Fitting a nanobody to a Chloroflexota thioesterase domain

This site on a thioesterase domain-containing protein from Chloroflexota mixes acidic, basic and nonpolar groups across helices, strands and loops. The chemical problem is to complement them all while repaying the cost of stripping water from the polar ones.

Target sequence: MDKWPADLDPKALAQWVERHFDGTLMGLLGMQVIEVSKERAVVELPFHTGITTPSGHVHAGAMVSLADTSATFAAMAVSEPAVPLEEMPVAVSISSQIVGNVQEGTLRSESTVTHPGRTLMAVTTRITADGGKLLALVNSSHYIRPHSGIKEPT

Starting nanobody: QVQLVESGGGSVQAGGSLRLSCAASGSFNSLFAMGWFRQAPGKEREGVAALRLRSELEYYANSVKGRFTVSLDNAKNTVYLQMNSLKPEDTALYYCAARQGGGKKPLEPEDYDYWGQGTQVTVSA

The two are predicted to dock like this:
């Protein structure tokens, strides 16, 4: 059972996280993890027709999946202690405003924790295209599971 | 569209080294990964190594781990395969491939969209 490693630099942590995408939704869609740190998580999704609607534009669900991915890792990077991947933060609400789209290039999702609660974290995510064009703003809340075998004050 | 051109193949004796190059042209910035595959006579094409182009995550077949290294030169849109400690079993036609999207496994030929013509590597005992 793989545990979230302590003391990796942000790029090494991002690569460790991405290594676990094989056989998952993130791997099937083609997400790549660029940075995971206490300051932010950055995940990128190269455009390809497998993430589009019949109109050739990126499916809103692909953008929501991308934002959820980077937001979950942002929440995990801020939380403590290191836990198994099966105990990572769980999204309990996701609200998105899709304001743009693309048919080429790479989507970049950057998530930052805006409220680092012990039980519930609020995360804000921006999805941009190459050159910085805004595609989506996403706000989400993530439930932080109690640590196994350790009793926490409330 | 993407075109892939391999170079650097040749003949070496066992224990030797070669470096393969794969230059990509066309829509490089939308590619998810590039990889190296090989096919020996009478065998199926198999994955050797792959590199995710944005995260730089590397994957290797078990038979080449520790001997082969994949790398990227972004300025030239070129992926390299450094092959050290070569064995006669490494003799094959080596293909560069590229993929736009994700898939189930990083070294599955069916998941790659663009292919080069191949370059021969021959390792004599």
């Amino acid at each position: 059972m793989d545990k979230w490693p302590a003391d990796l630099d942000p790029k090494a942590l991002a690569q460790w996280v991405e290594r676990h995408f094989d056989g998952t939704l993130m791997g099937l869609l083609g997400m790549q993890v660029i940075e995971v740190s206490k300051e932010r998580a950055v995940v990128e999704l190269p455009f390809h027709t497998g993430i589009t609607t019949p109109s050739g534009h990126v499916h809103a669900g692909a953008m929501v999946s991308l934002a959820d991915t980077s937001a979950t890792f942002a929440a995990m990077a801020v939380s403590e202690p290191a836990v198994p991947l099966e105990e990572m933060p769980v999204a309990v609400s996701i609200s998105s405003q899709i304001v743009g789209n693309v048919q080429e290039g790479t989507l970049r999702s950057e998530s930052t924790v805006t409220h680092p609660g012990r039980t519930l974290m609020a995360v804000t995510t921006r999805i941009t295209a190459d050159g910085g064009k805004l595609l989506a703003l996403v706000n989400s809340s993530h439930y932080i599971r109690p640590h196994s075998g350790i009793k926490e004050p409330t | 569209q993407v075109q892939l051109v391999e170079s650097g193949g040749g003949s070496v004796q066992a224990g030797g080294s070669l470096r393969l190059s794969c230059a990509a042209s066309g829509s490089f910035n939308s590619l998810f990964a590039m990889g190296w595959f090989r096919q020996a006579p009478g065998k199926e094409r198999e994955g050797v190594a792959a590199l995710r182009l944005r995260s730089e995550l590397e994957y290797y077949a078990n038979s080449v781990k520790g001997r082969f290294t994949v790398s990227l030169d972004n300025a030239k849109n070129t992926v390299y395969l450094q092959m050290n400690s070569l064995k006669p079993e490494d003799t094959a036609l080596y293909y560069c491939a590229a993929r736009q999207g994700g898939g189930k496994k990083p070294l599955e030929p069916e998941d790659y969209d663009y292919w080069g013509q191949g370059t021969q590597v021959t390792v004599s005992a």

All structures and outcomes here are computed, and none has been measured. Numbering is sequential along each chain, without an antibody scheme. Every mutation is in the binder, and each variant is compared with the incumbent, the best design so far.

Do F32Y, S55R and G102A together undermine what the starting design does well? Yes, predicted binding falls sharply, and no reliable pose emerges. Binder S55, in CDR2, originally hydrogen-bonds to target Q15, E18 and Q32. Arginine may be too long for that niche, but the three mutations cannot be judged separately here.

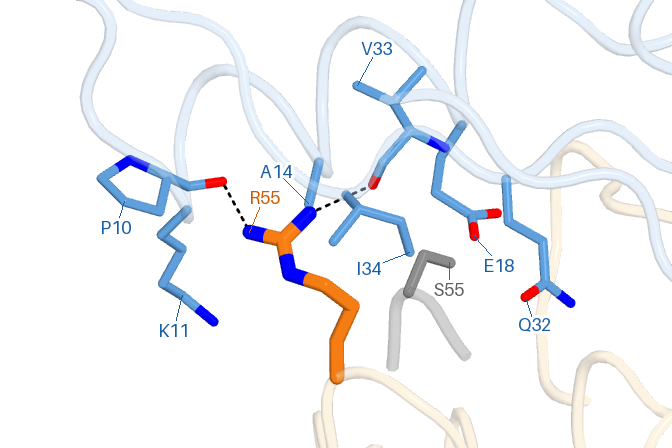
S55R near target E18, Q32 and V33, with the old side chain gray, the new one orange and target residues blue. In every panel, a dashed line is a polar contact in that particular model; the text goes by what most predictions agree on, which may be fewer bonds.

Consider L53D, S55G and L57Y. Do they raise, lower or preserve binding? They lower it greatly in the prediction, leaving the pose uncertain. Binder L53 only grazes target Q32, whereas binder L57 rests against the helix bearing target Q15, E18 and R19. Losing the serine hydroxyl or enlarging that leucine could each disturb CDR2.

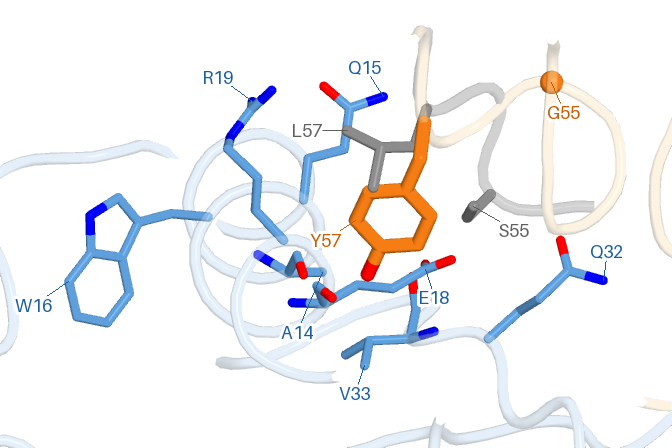
S55G and L57Y near target Q15, E18 and R19, overlaid on the earlier design's pose.

Should L53F, L57R and G102K go into affinity maturation? No, they are predicted to weaken binding severely. No dependable complex forms. Arginine would bring positive charge near target R19, and lysine would add bulk where the CDR3 glycine skims target G27 through G30, though neither explanation is tested alone.

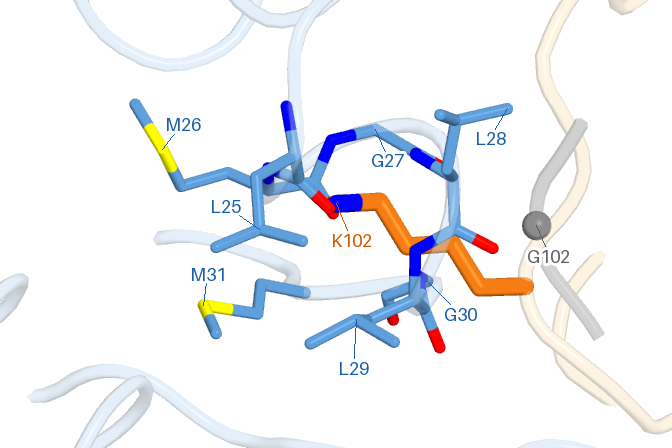
G102K near target G27, L28 and L29, overlaid on the earlier design's pose.

Does L57E undercut the incumbent? Yes, the predicted loss is large, with no trustworthy pose. Glutamate might pair with target R19, but it would also neighbor the acidic target E18. Leucine probably suits this spot because it covers the hydrocarbon portions of these side chains without burying a charge.

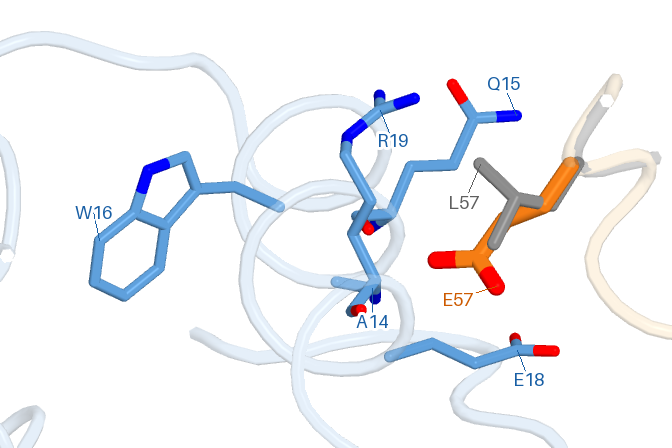
L57E near target Q15, E18 and R19, overlaid on the earlier design's pose.

Take L53M, R54I and S55D. Is binding raised, lowered or preserved? It is modelled as far lower, and the binder cannot be placed with confidence. Isoleucine cannot reproduce the salt bridge from binder R54 to target E44, and aspartate puts an acid where serine bonds to target E18. Either could contribute.

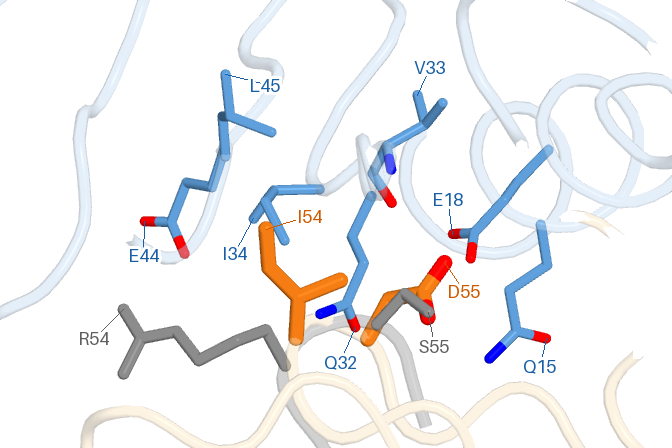
R54I and S55D near target E18, Q32 and E44, overlaid on the earlier design's pose.

Does G103F belong in the next round? No, it is predicted to weaken binding, and the pose becomes unreliable. Binder G103 forms a backbone-to-backbone hydrogen bond with target G27. Such a close approach may leave no room for a ring, or may need a backbone shape that glycine adopts most easily.

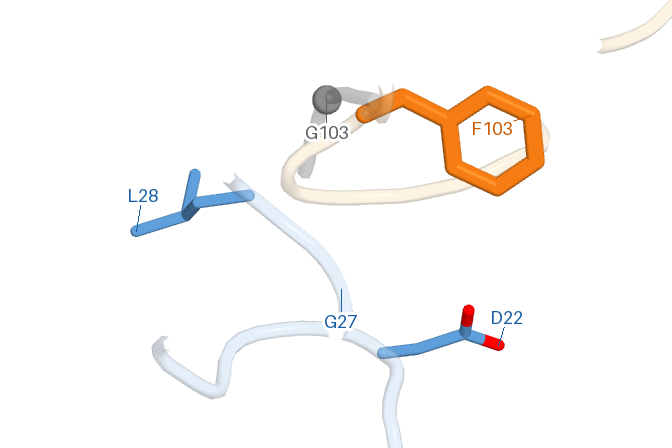
G103F near target D22, G27 and L28.

Does F32Y alone undermine the incumbent? No, it builds on it, improving predicted binding, and this variant becomes the incumbent. The CDR1 ring still lies against target G30 and Q32 and keeps its backbone bond to the latter, while packing on target P46 drops away. The added hydroxyl has no evident partner, so the contacts do not explain the gain. The result does suggest that the first variant suffered from S55R, G102A or both.

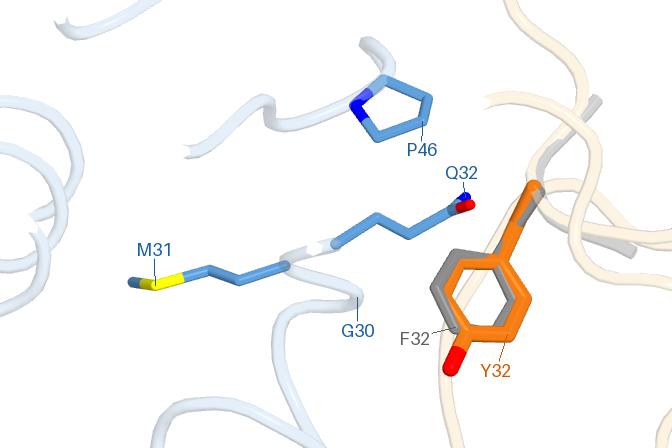
F32Y near target G30, Q32 and P46.

Consider N29T. Does binding rise, fall or hold? It holds about level in the prediction, and the incumbent stays. Threonine, like asparagine, makes a backbone hydrogen bond with target T106, which may explain why either small polar residue serves. Binder Y32 regains target P46, while bonds from binder S30 to target G105 and from the binder S55 side chain to target Q32 disappear.

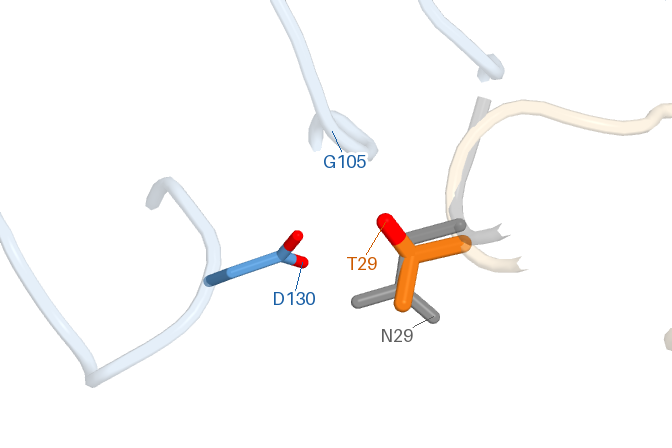
N29T near target G105 and D130.

Should Q100P, K104N and E108D be carried forward? No, they reduce predicted binding. Binder N104 gains hydrogen bonds to the backbone of target G23, T24 and L28, and binder Y59 reaches target D22. Position 100 remains peripheral and 108 makes no lasting contact. However, binder N29, S30 and Y32 all lose hydrogen bonds, suggesting that the new contacts come at the expense of CDR1.

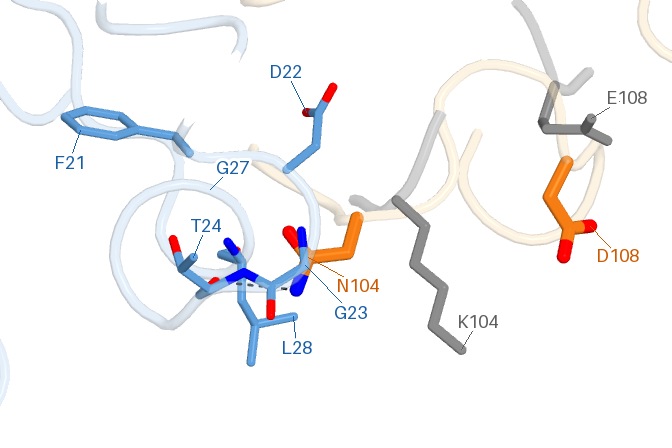
K104N and E108D, with target G23, T24 and L28.

Do L53I, S55K and G103R erode the incumbent's strengths? Yes, predicted binding drops steeply and no convincing pose remains. Long, charged side chains replace two small residues, the binder serine beside target E18 and Q32 and the binder glycine against target G27. Crowding is plausible at either place.

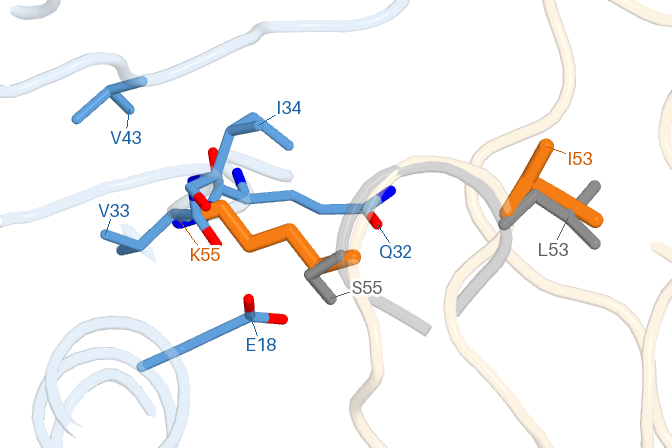
S55K and L53I near target E18, Q32 and V33, overlaid on the earlier design's pose.

Consider N29R. Does it raise, lower or preserve binding? It raises predicted binding and joins F32Y in the incumbent. The backbone bond to target T106 survives, and arginine adds a salt bridge to target D130. Its reach and positive charge appear to recruit an acid that asparagine and threonine leave unused.

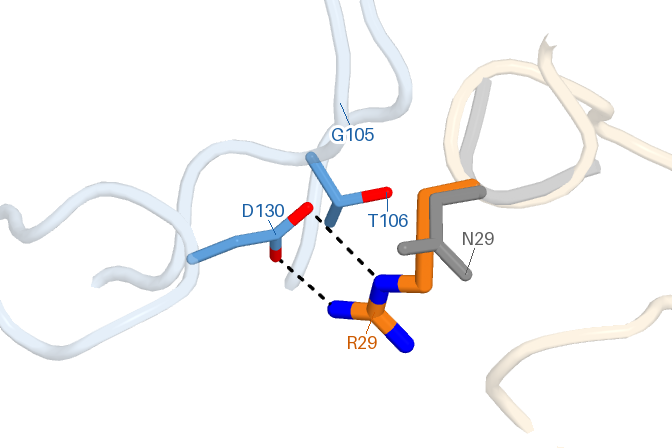
N29R near target G105, T106 and D130.

Should R29S, Q100P and G103P advance? No, the computed loss of binding is large. Serine holds neither target D130 nor T106, binder P100 drifts from target F47 and H48, and binder P103 merely brushes target G27 and L28. The lost salt bridge may matter, but two prolines could also reshape CDR3.

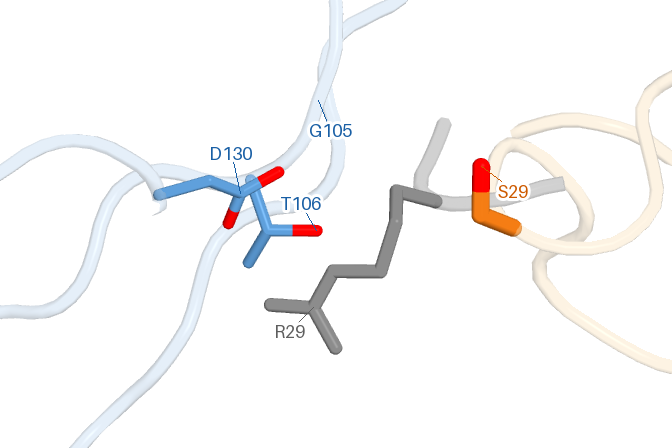
R29S near target G105, T106 and D130.

Does R29H undermine the incumbent? Yes, predicted binding declines. Histidine is shorter than arginine and usually neutral, and it keeps neither the salt bridge to target D130 nor the bond to target T106. Binder S30 also lets go of target G105, and renewed packing of binder Y32 on target P46 apparently fails to compensate.

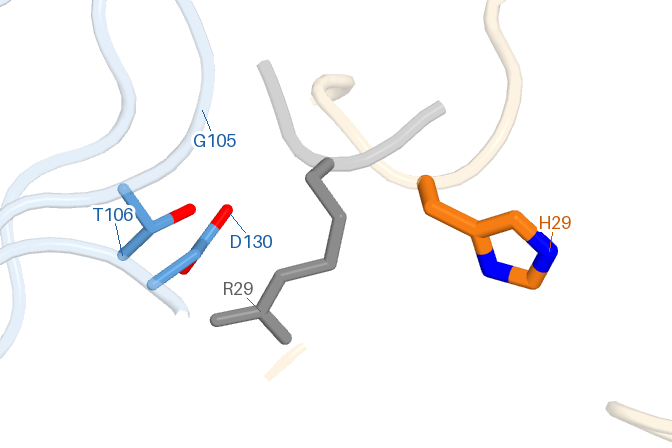
R29H near target G105, T106 and D130.

Take S55T. Does binding rise, fall or hold? It falls sharply in the prediction. Threonine still bonds to target Q15 and E18 but loses target Q32. Binder P106 now meets target D22, while binder R29 and S30 lose their polar contacts. One extra methyl group seems enough to shift the whole binder, consistent with the poor showing of every larger residue tried here.

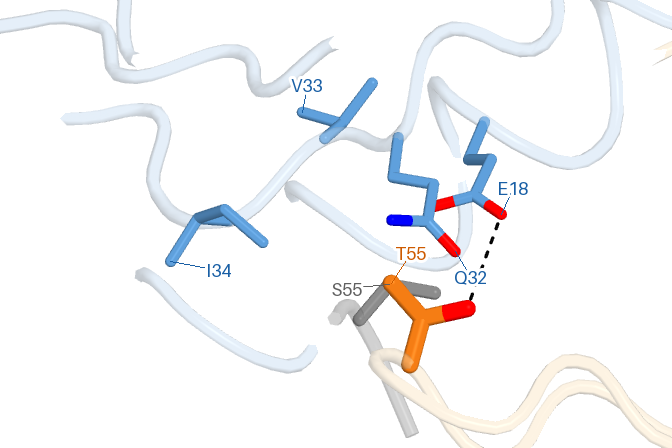
S55T near target E18, Q32 and V33.

Should R52K, Q100V and D113N go into affinity maturation? Yes, together they boost predicted binding, and all three enter the incumbent. Lysine keeps the salt bridge to target E18 and the packing on target Q32, giving up the bridge to target D22. Valine settles against target H48, which glutamine scarcely reached, and binder position 113 stays out of contact. Better nonpolar packing may help, but no variant isolates the cause.

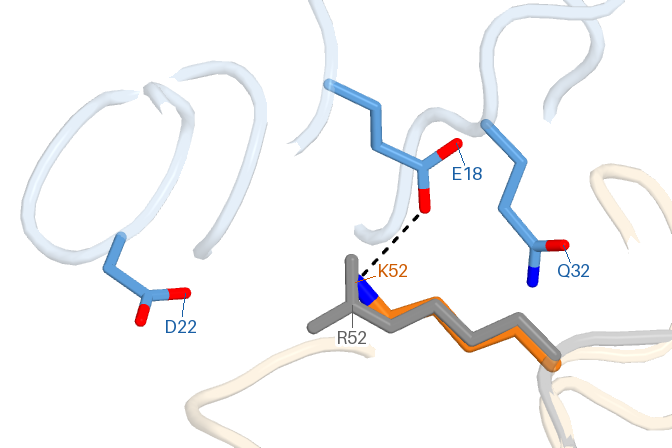
R52K near target E18, D22 and Q32.

Does the reversion Y32F undermine the incumbent? Yes, predicted binding is far weaker. Both rings pack on target G30 and Q32 and keep the same backbone bond, so the contacts offer no explanation. The preference for tyrosine nevertheless appears in two different backgrounds.

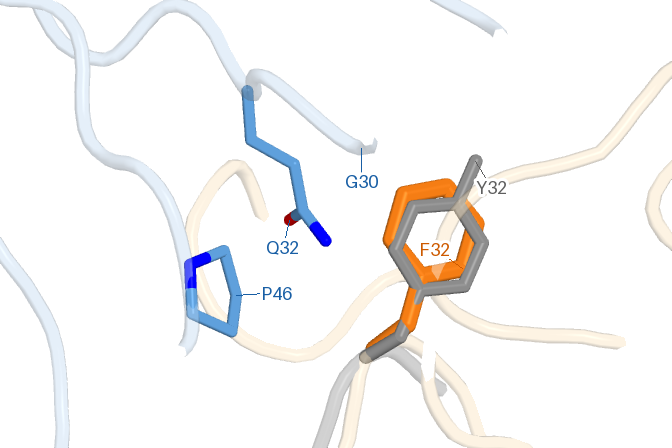
Y32F near target G30, Q32 and P46.

Consider G103P alone. Does it raise, lower or preserve binding? It lowers predicted binding greatly. Proline packs on target L28 and L29, but the backbone bond to target G27 is gone, and binder R29 and S30 both lose hold of target G105. With a rigid ring and no amide hydrogen, proline probably cannot copy glycine's approach.

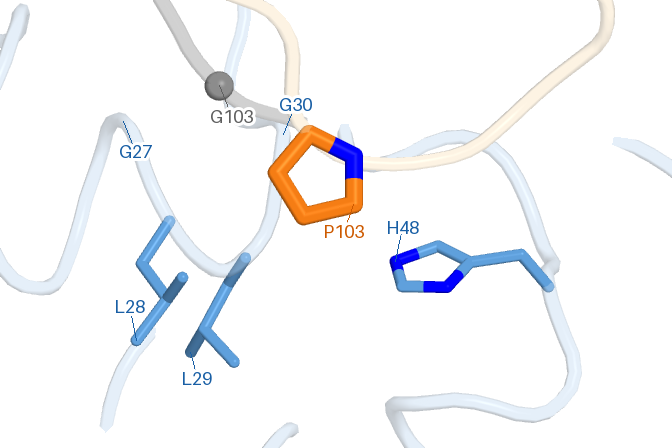
G103P near target G27, L28 and L29.

The best design overall carries N29R, F32Y, R52K, Q100V and D113N. It is predicted to bind far better than the starting nanobody, with a confidently modelled interface.

Final nanobody: QVQLVESGGGSVQAGGSLRLSCAASGSFRSLYAMGWFRQAPGKEREGVAALKLRSELEYYANSVKGRFTVSLDNAKNTVYLQMNSLKPEDTALYYCAARVGGGKKPLEPEDYNYWGQGTQVTVSA

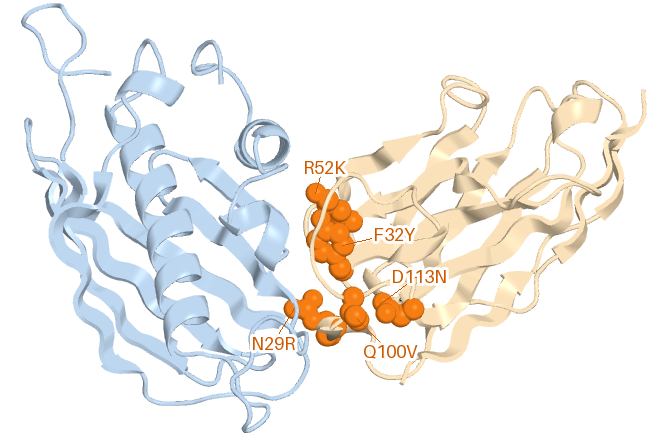
The final complex, with the target pale blue, the binder pale orange and side chains that differ from the start as orange spheres.

What does this target want from a binder? In CDR1, the predictions favor arginine at 29 to reach target D130 and tyrosine at 32 against target G30 and Q32, with binder S30 bonding to target G105. In CDR2, they favor a small serine at 55 among target Q15, E18 and Q32, and a nonpolar leucine at 57 on the helix. Binder K52, R54 and E56 pair with target E18, E44 and K11 respectively, though none is tested singly. In CDR3, they favor glycine at 103 against target G27, and valine at 100 on target H48 as part of a joint change.

The predictions argue against extra bulk at binder 55, an acid at 57, histidine at 29, phenylalanine at 32, and proline or an aromatic ring at 103. They also discourage gaining contacts elsewhere at the cost of the CDR1 hydrogen bonds.